# Tuning a minibinder against a Rothia glycosyl transferase domain

The target is a glycosyl transferase family 28 C-terminal domain-containing protein from Rothia.

Target sequence: MSEEKAQSPEQVPAYDLVVSLGTDHHKFDRLISWVDAYLADRPQIKALVQHGFTDPPKHAEAVERMPRNELLELYRAAKVVLVQGGPGSILDAREVGAIPLAVPRVAELDEVVDNHQVEFSRVMQTHGETIVVTSPEDLRHKLDAALADPGSLRGTYRVPGSDQASDNLSVELKTLGTAHNSGFLRRAVHIISGLRSR

Starting binder, 86 residues: MSFDFFLRAFSSGAFSELWDLMYAYVRADDEEDRAEIRELLAQVLEKLAKEKGISSEEVRELIREIRKAGVDEMFVKILRFIEKHR

Predicted structure:
């Protein structure tokens, strides 16, 4: 029973590919279809898909939802992270040092309420925070390359600057000389501190 | 991360604050917290605009837009503002 390591991050399963569709209630069948097509003739690839409200994949291990911290641990251990192109998903991967592949949801396909994911993910790509995937063939090429060289999708570990933001705001509020009530400041610090999640 | 002379040397400190607040916005669990973060964003945007000499009208329009925006749109507008004025 080598479970003495079950309590450490080192015991987290190391998938080759972890995919997350996020928590949006709109279905994202398109991404599942692209992933299934890629994996159908690649049984050697160990993949996990967190599929939310979308029907599960046929060719990967599937889970509907999991705690955020558990998902981040899977991202940290994975060779490749592939996410829906929203801010939460991309920033989650970056938090643990993964540069994710991202497929933006499109409103015309009823995948999201508006089309800002395309522009958001493109801007993030120009800053090196993600790599946008535009087609099933594009996904195949990028997954092949990334799985052959997983280090290419690891970037600088990025920790949320909640403590820094709280400190900076405190200095700014003092320099403005404004009579902000302590409830407002206390609430802002609480939000930022609580969201430096574990 | 410690606060030191290196942090003061960053001319984009206010941009880092915007980034951190946008991150907090995404992680907020309810609308009350998101509304508070939007107000903090507005205050940081106004301070940054004064420091960089950006017009009050441009900043007011951005603040008006982000108060009505979903998360994706808010991020896009703030990122474009940062890109334009950094």
């Amino acid at each position: 029973m080598s479970e003495e390591k079950a309590q450490s991050p080192e015991q987290v399963p190391a998938y080759d590919l972890v995919v997350s569709l996020g928590t949006d209630h709109h279905k994202f069948d398109r991404l599942i279809s692209w992933v299934d097509a890629y994996l159908a003739d690649r049984p050697q690839i160990k993949a996990l898909v967190q599929h939310g409200f979308t029907d599960p994949p046929k060719h990967a291990e599937a889970v509907e939802r999991m705690p955020r911290n558990e998902l981040l641990e899977l991202y940290r251990a994975a060779k490749v992270v592939l996410v829906q192109g929203g801010p939460g998903s991309i920033l989650d991967a970056r938090e643990v040092g993964a540069i994710p592949l991202a497929v933006p949801r499109v409103a015309e396909l009823d995948e999201v309420v508006d089309n800002h994911q395309v522009e958001f993910s493109r801007v993030m790509q120009t800053h090196g925070e993600t790599i946008v995937v535009t087609s099933p063939e594009d996904l195949r090429h990028k997954l092949d390359a990334a799985l052959a060289d997983p280090g290419s999708l690891r970037g600088t570990y990025r920790v949320p600057g909640s403590d820094q933001a709280s400190d900076n705001l405190s200095v700014e509020l003092k320099t403005l000389g404004t009579a902000h009530n302590s409830g407002f400041l206390r609430r802002a610090v609480h939000i930022i501190s609580g969201l430096r999640s574990r | 991360m410690s606060f030191d002379f290196f942090l003061r040397a960053f001319s984009s400190g206010a941009f880092s604050e915007l980034w951190d607040l946008m991150y907090a916005y995404v992680r907020a669990d309810d609308e009350e917290d998101r509304a508070e973060i939007r107000e903090l964003l507005a205050q940081v945007l106004e301070k940054l605009a004064k420091e960089k000499g950006i017009s009050s009208e441009e900043v007011r329009e951005l603040i008006r837009e982000i108060r009505k925006a979903g998360v994706d749109e808010m991020f896009v507008k703030i990122l474009r503002f940062i890109e334009k004025h950094r």

The site is mostly helical. Target residues P87, L91, F120 and M124 offer one greasy patch and F184 and I191 another, with charged residues such as E119, R158, E172 and R187 around them. The binder meets this surface with helices 2, 3 and 5.

Every structure and binding verdict here comes from computation, not experiment. Each candidate mutates the current lead, initially the starting binder.

## D20I, A28F and F75T

Q: Is the D20I, A28F, F75T variant a stronger binder?

A: No, it is predicted to be weaker, and its placement is uncertain. In the starting binder, D20 touches target A165, loop residue A28 has no steady partner, and F75 rests against target P87, L91 and F120. Losing that ring is a plausible cause, though the mutations cannot be separated.

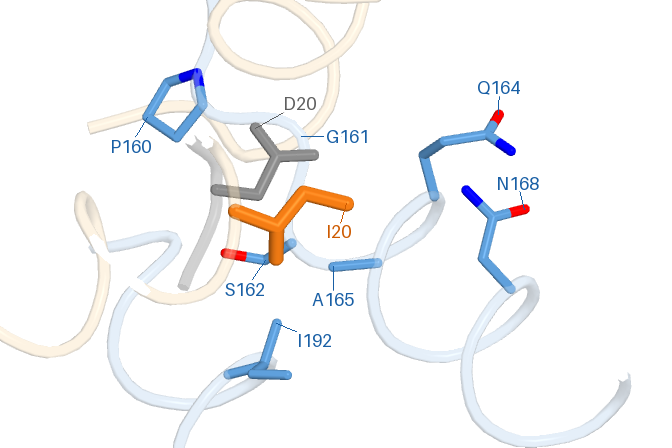
D20I overlaid on the earlier pose near target G161, A165 and N168, with the old side chain gray, the new one orange and target residues blue. In every panel, a dashed line is a polar contact in that particular model; the text counts only contacts that most of the models share.

## K47R, V76T and I82M

Q: Weaker or stronger: the binder with K47R, V76T and I82M?

A: Much stronger, by prediction, and it becomes the current lead. On helix 5, V76 touched target E119 and F120; threonine keeps E119 and adds a hydrogen bond to target H116's backbone. R47 preserves the salt bridge to target E172, and position 82 stays off the interface. The pose shifts, pairing binder D20 with target R158 and binder D33 with target R187. No single mutation can claim the gain.

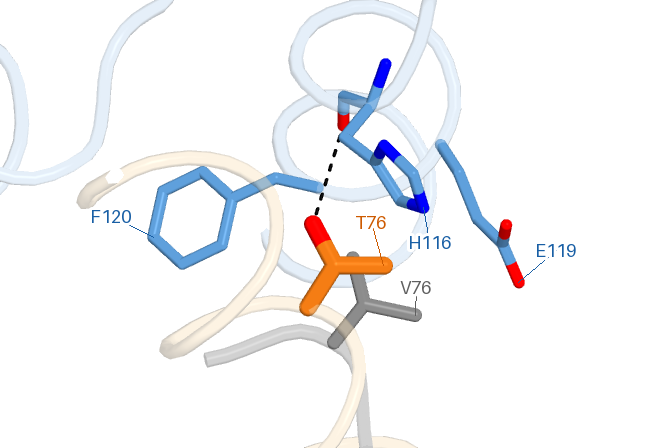
V76T beside target H116, E119 and F120.

## F5R

Q: How does F5R stack up against the current lead on binding?

A: Behind it, in the model. Neither side chain at this helix 1 position steadily touches the target, so direct contacts don't explain the drop. The pose shifts, and binder D33 loses its salt bridge.

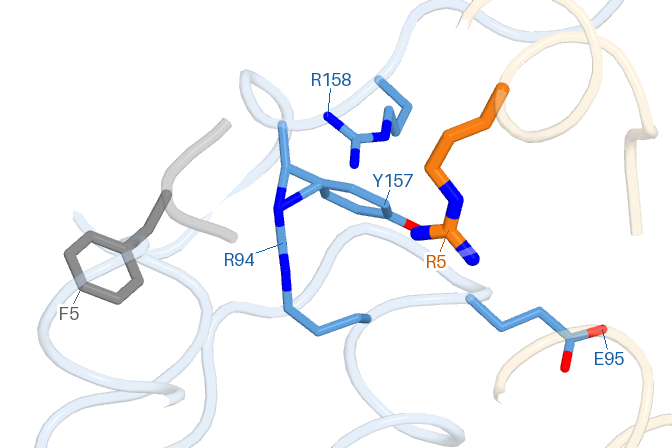
F5R near target R94, E95 and R158, with the old binder overlaid on the new pose.

## S2Q, S16E and L40I

Q: Does the S2Q, S16E, L40I variant hold the target more tightly?

A: Seemingly not; its predicted grip loosens sharply, and no reliable pose emerges. In the lead, S2 grazes target T156, S16 has no steady partner, and L40 on helix 3 contacts target F184. Isoleucine's branching might fit poorly there, but the culprit is unknown.

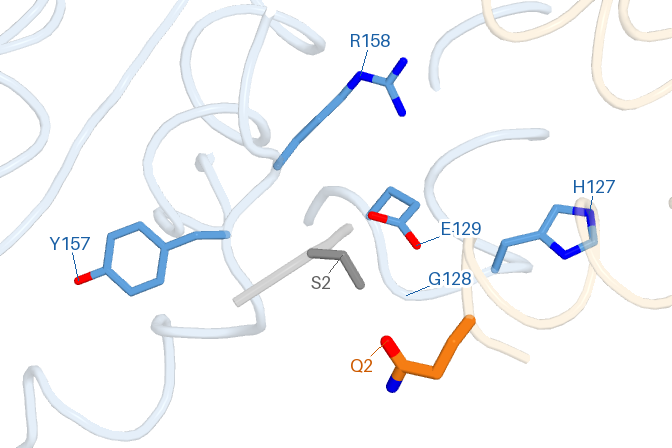
S2Q overlaid on the earlier pose near target H127, E129 and R158.

## F75K

Q: Would you expect F75K to destabilise the complex?

A: Yes, it is likely destabilised, and severely. The model cannot place this candidate with confidence. F75 on helix 5 sits against target P87, L91 and F120, a nonpolar patch that presumably suits an aromatic ring better than charged lysine or the small, polar threonine tried earlier.

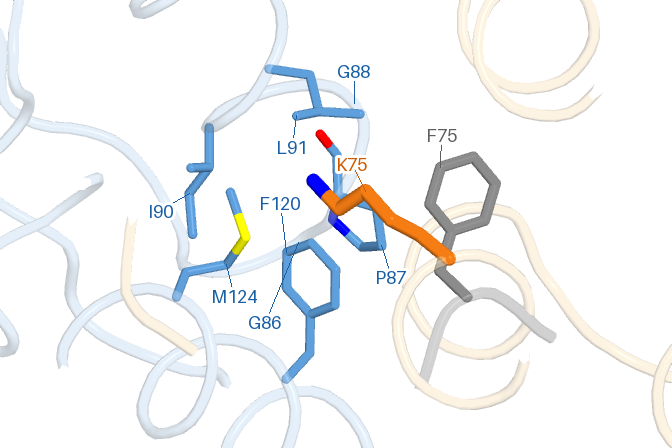
F75K overlaid on the earlier pose among target P87, L91 and F120.

## D72T

Q: Is the D72T variant a stronger binder?

A: Yes, it is predicted to be far stronger and takes over as the current lead. Aspartate on helix 5 touched target P87 and hydrogen-bonded to Q117. Threonine gives up that bond but contacts P87, H116, Q117 and F120. A small, neutral side chain probably settles more easily beside these rings. As the pose shifts, binder L79 reaches target H127, while binder R47 loses its salt bridge.

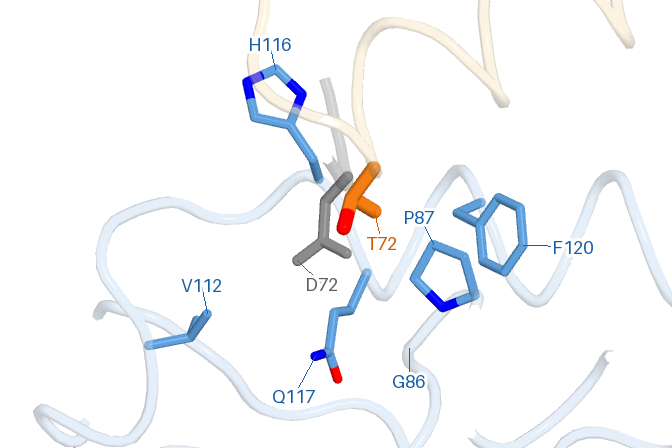
D72T among target P87, H116, Q117 and F120.

## E36Q, I37L and L79M

Q: Weaker or stronger: the binder with E36Q, I37L and L79M?

A: Much weaker, the prediction says. On helix 3, E36 formed a salt bridge with target R187, whereas neutral glutamine finds no steady partner. L37 keeps isoleucine's contact with target I191. On helix 5, M79 retains target F120, V123 and M124 but loses H127. Either loss could matter, as could the shifted pose.

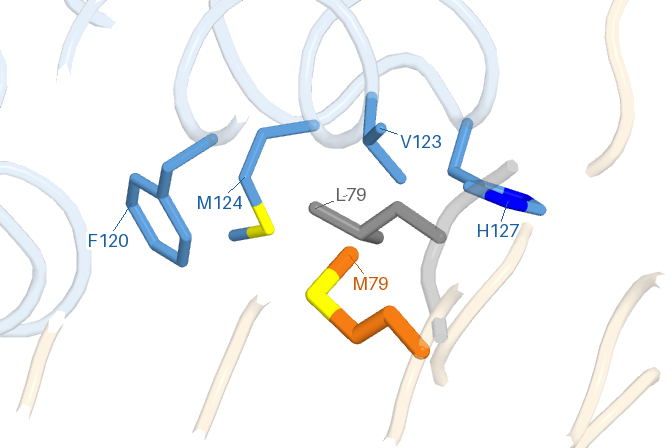
L79M against target F120, V123, M124 and H127.

## W19Y

Q: How does W19Y compare with the current lead on binding?

A: It falls behind in predicted strength. Tryptophan on helix 2 spans target M124, H127, E129 and R158, while tyrosine keeps only R158. The smaller ring apparently cannot cover the same surface.

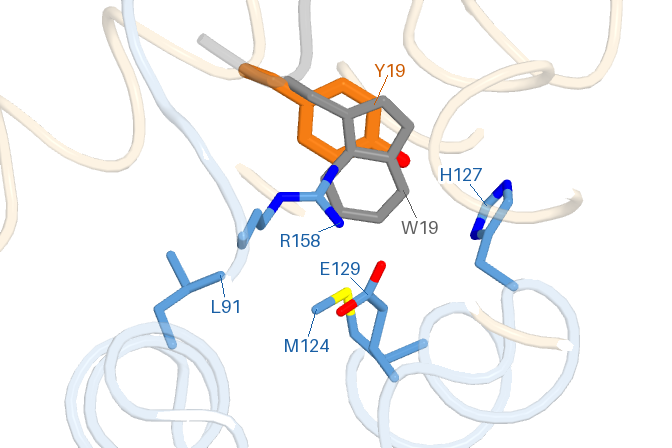
W19Y near target M124, H127, E129 and R158.

## S56D

Q: Does the S56D variant hold on more tightly?

A: Seemingly not; its predicted grip stays similar, and the lead is unchanged. The pose shifts, but neither side chain at this helix 4 position steadily contacts the target, which may be why the added charge is tolerated.

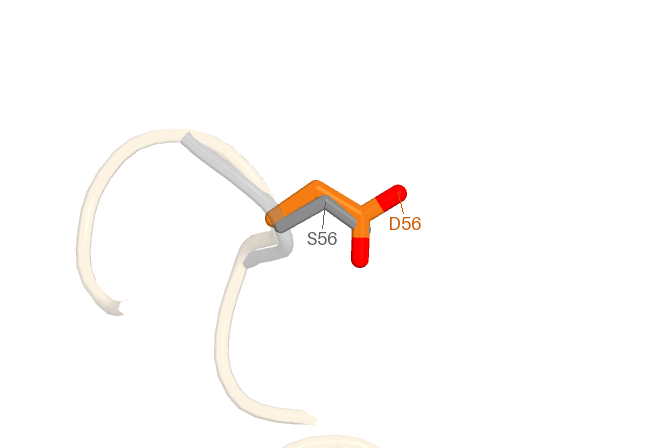
S56D, with the old binder overlaid on the new pose and no target residue close enough to draw.

## M22L, E36F and E73D

Q: Would you expect M22L, E36F and E73D to destabilise the complex?

A: Yes, a large loss of stability is predicted, with no dependable pose. In the lead, M22 brushes target L91, E36 pairs with target R187, and E73 hydrogen-bonds to target H116. Phenylalanine cannot form E36's salt bridge. Both candidates lacking that glutamate fare badly, though each carries other mutations.

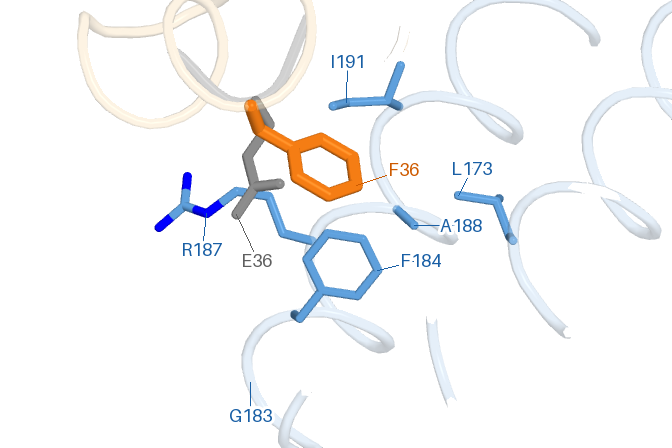
E36F overlaid on the earlier pose near target F184, R187 and I191.

## M1H, D20L and V26D

Q: Is the M1H, D20L, V26D variant a stronger binder?

A: No, it is predicted to bind about as well, in a different pose, and is not carried forward. On helix 2, L20 trades aspartate's hydrogen bond to target G161's backbone for contacts with A165, S166, L169 and L195. D26 gives up valine's contact with target L91 and hydrogen-bonds to H116, Q117 and the backbone of G88. Position 1 remains off the interface. These trades may simply cancel.

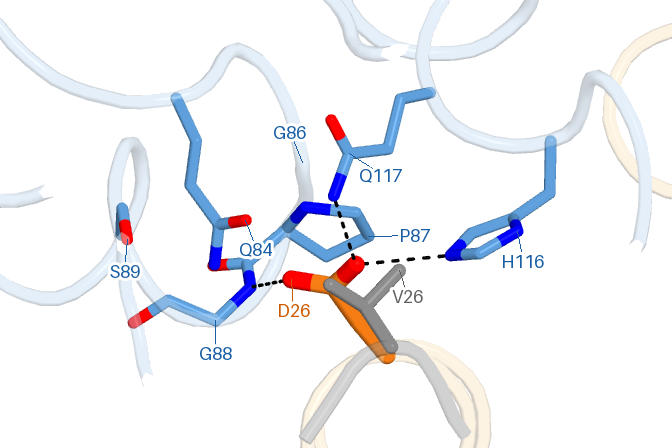
V26D near target G88, H116 and Q117, with the old binder overlaid on the new pose.

## F10L, Q43M and E73L

Q: Weaker or stronger: the binder with F10L, Q43M and E73L?

A: Stronger, as modelled, making it the current lead. On helix 3, Q43 only grazed target F184, whereas flexible, nonpolar methionine lies against E172 and L176. L73 still touches target H116, without glutamate's hydrogen bond. L10 loses phenylalanine's contact with target I192 and just brushes N168. In the shifted pose, binder E17 hydrogen-bonds to N168. Methionine's packing may help, but it is not tested alone.

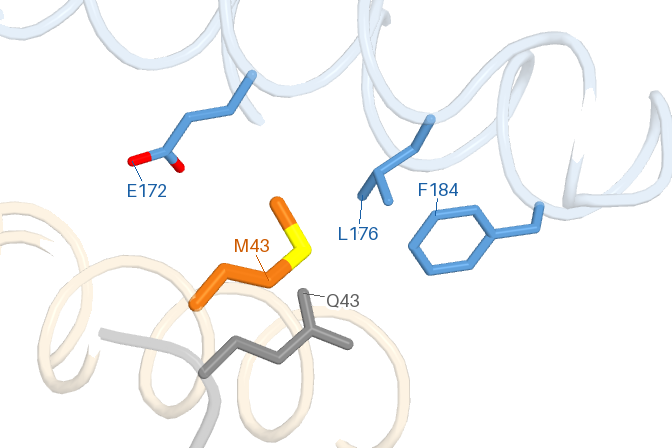
Q43M beside target E172, L176 and F184.

## E17V, E39V and T72Y

Q: Where does the E17V, E39V, T72Y variant stand against the current lead?

A: Far behind in predicted binding, and without a trustworthy pose. Valine cannot reproduce E17's hydrogen bond to target N168, and is shorter than E39, which touches target F184. Tyrosine may be too bulky for T72's place among target P87, H116, Q117 and F120. Any of these could contribute.

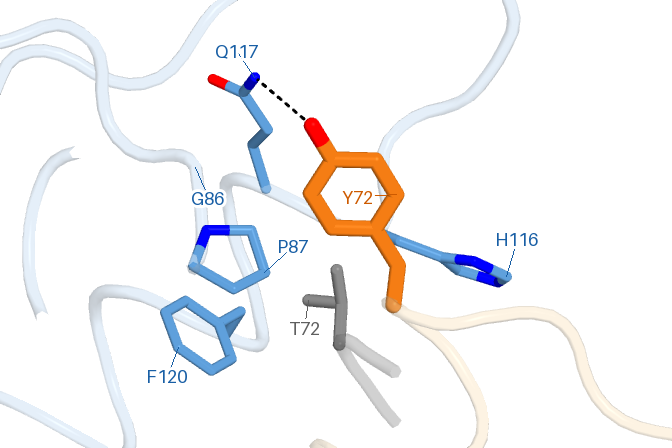
T72Y overlaid on the earlier pose among target P87, H116, Q117 and F120.

## E83T

Q: Does the E83T variant grip the target more tightly?

A: Seemingly not; its predicted hold is far looser, and the model settles on no clear pose. E83 on helix 5 only skims target V123, T126 and H127, so its contacts don't account for so large a drop.

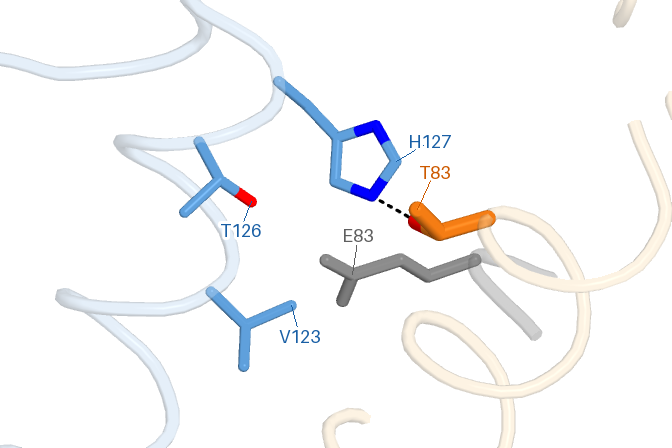
E83T overlaid on the earlier pose near target V123, T126 and H127.

## W19Y, Y23S and R80K

Q: Would you expect W19Y, Y23S and R80K to destabilise the complex?

A: Yes, it is likely destabilised. Y19 gains a hydrogen bond to target H127 but loses tryptophan's contacts with M124 and E129. Y23 lay against target L91, E95 and R158, whereas serine only skims L91 and R158. K80 preserves the salt bridge to target E119. Reduced aromatic coverage on helix 2 is a reasonable explanation.

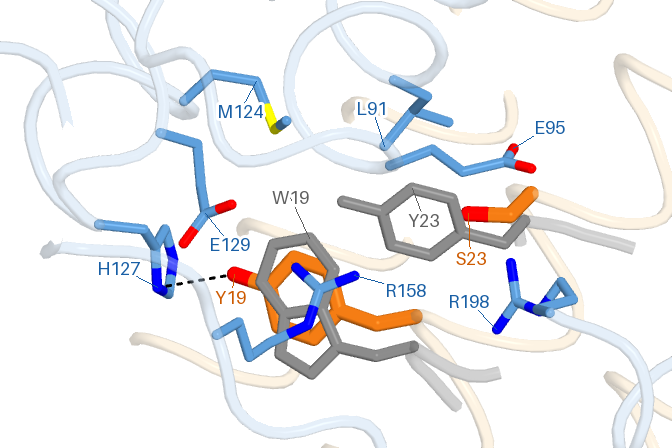
W19Y and Y23S near target L91, E95, M124, H127 and R158.

## What this target wants from a binder

The best design carries F10L, Q43M, K47R, D72T, E73L, V76T and I82M. It has a confidently modelled interface and is predicted to bind far better than the start.

Final sequence: MSFDFFLRALSSGAFSELWDLMYAYVRADDEEDRAEIRELLAMVLERLAKEKGISSEEVRELIREIRKAGVTLMFTKILRFMEKHR

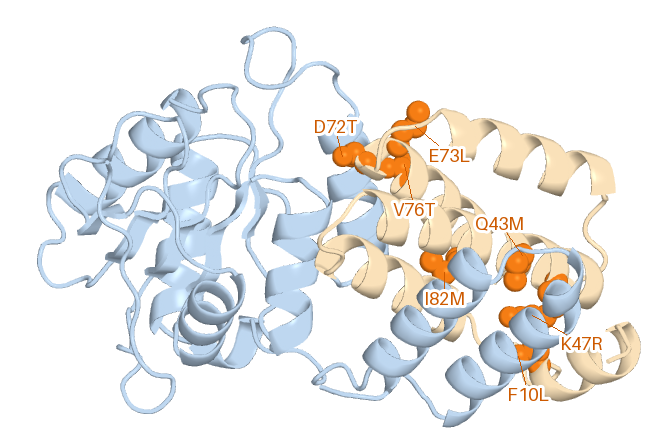
The final complex, with the target pale blue, the binder pale orange and side chains that differ from the start as orange spheres.

The predictions favor nonpolar coverage of the target's P87, L91, F120 and M124 patch. Single mutations support phenylalanine at binder position 75, small, neutral threonine at 72 and tryptophan's broad ring at 19.

Evidence from grouped mutations is less certain. It favors binder Y23 against target L91, T76 and L79 against target F120, and M43 reaching target L176. Binder I37 and L40 cover target I191. The final model also pairs opposite charges: binder D20, E36, R47 and R80 meet target R158, R187, E172 and E119, respectively.

The predictions argue against lysine at binder position 75, a smaller ring at 19 and, more tentatively, bulk at 72 or losing the acid at 36. They also favor keeping binder F5 and E83, where substitutions are costly despite little direct contact.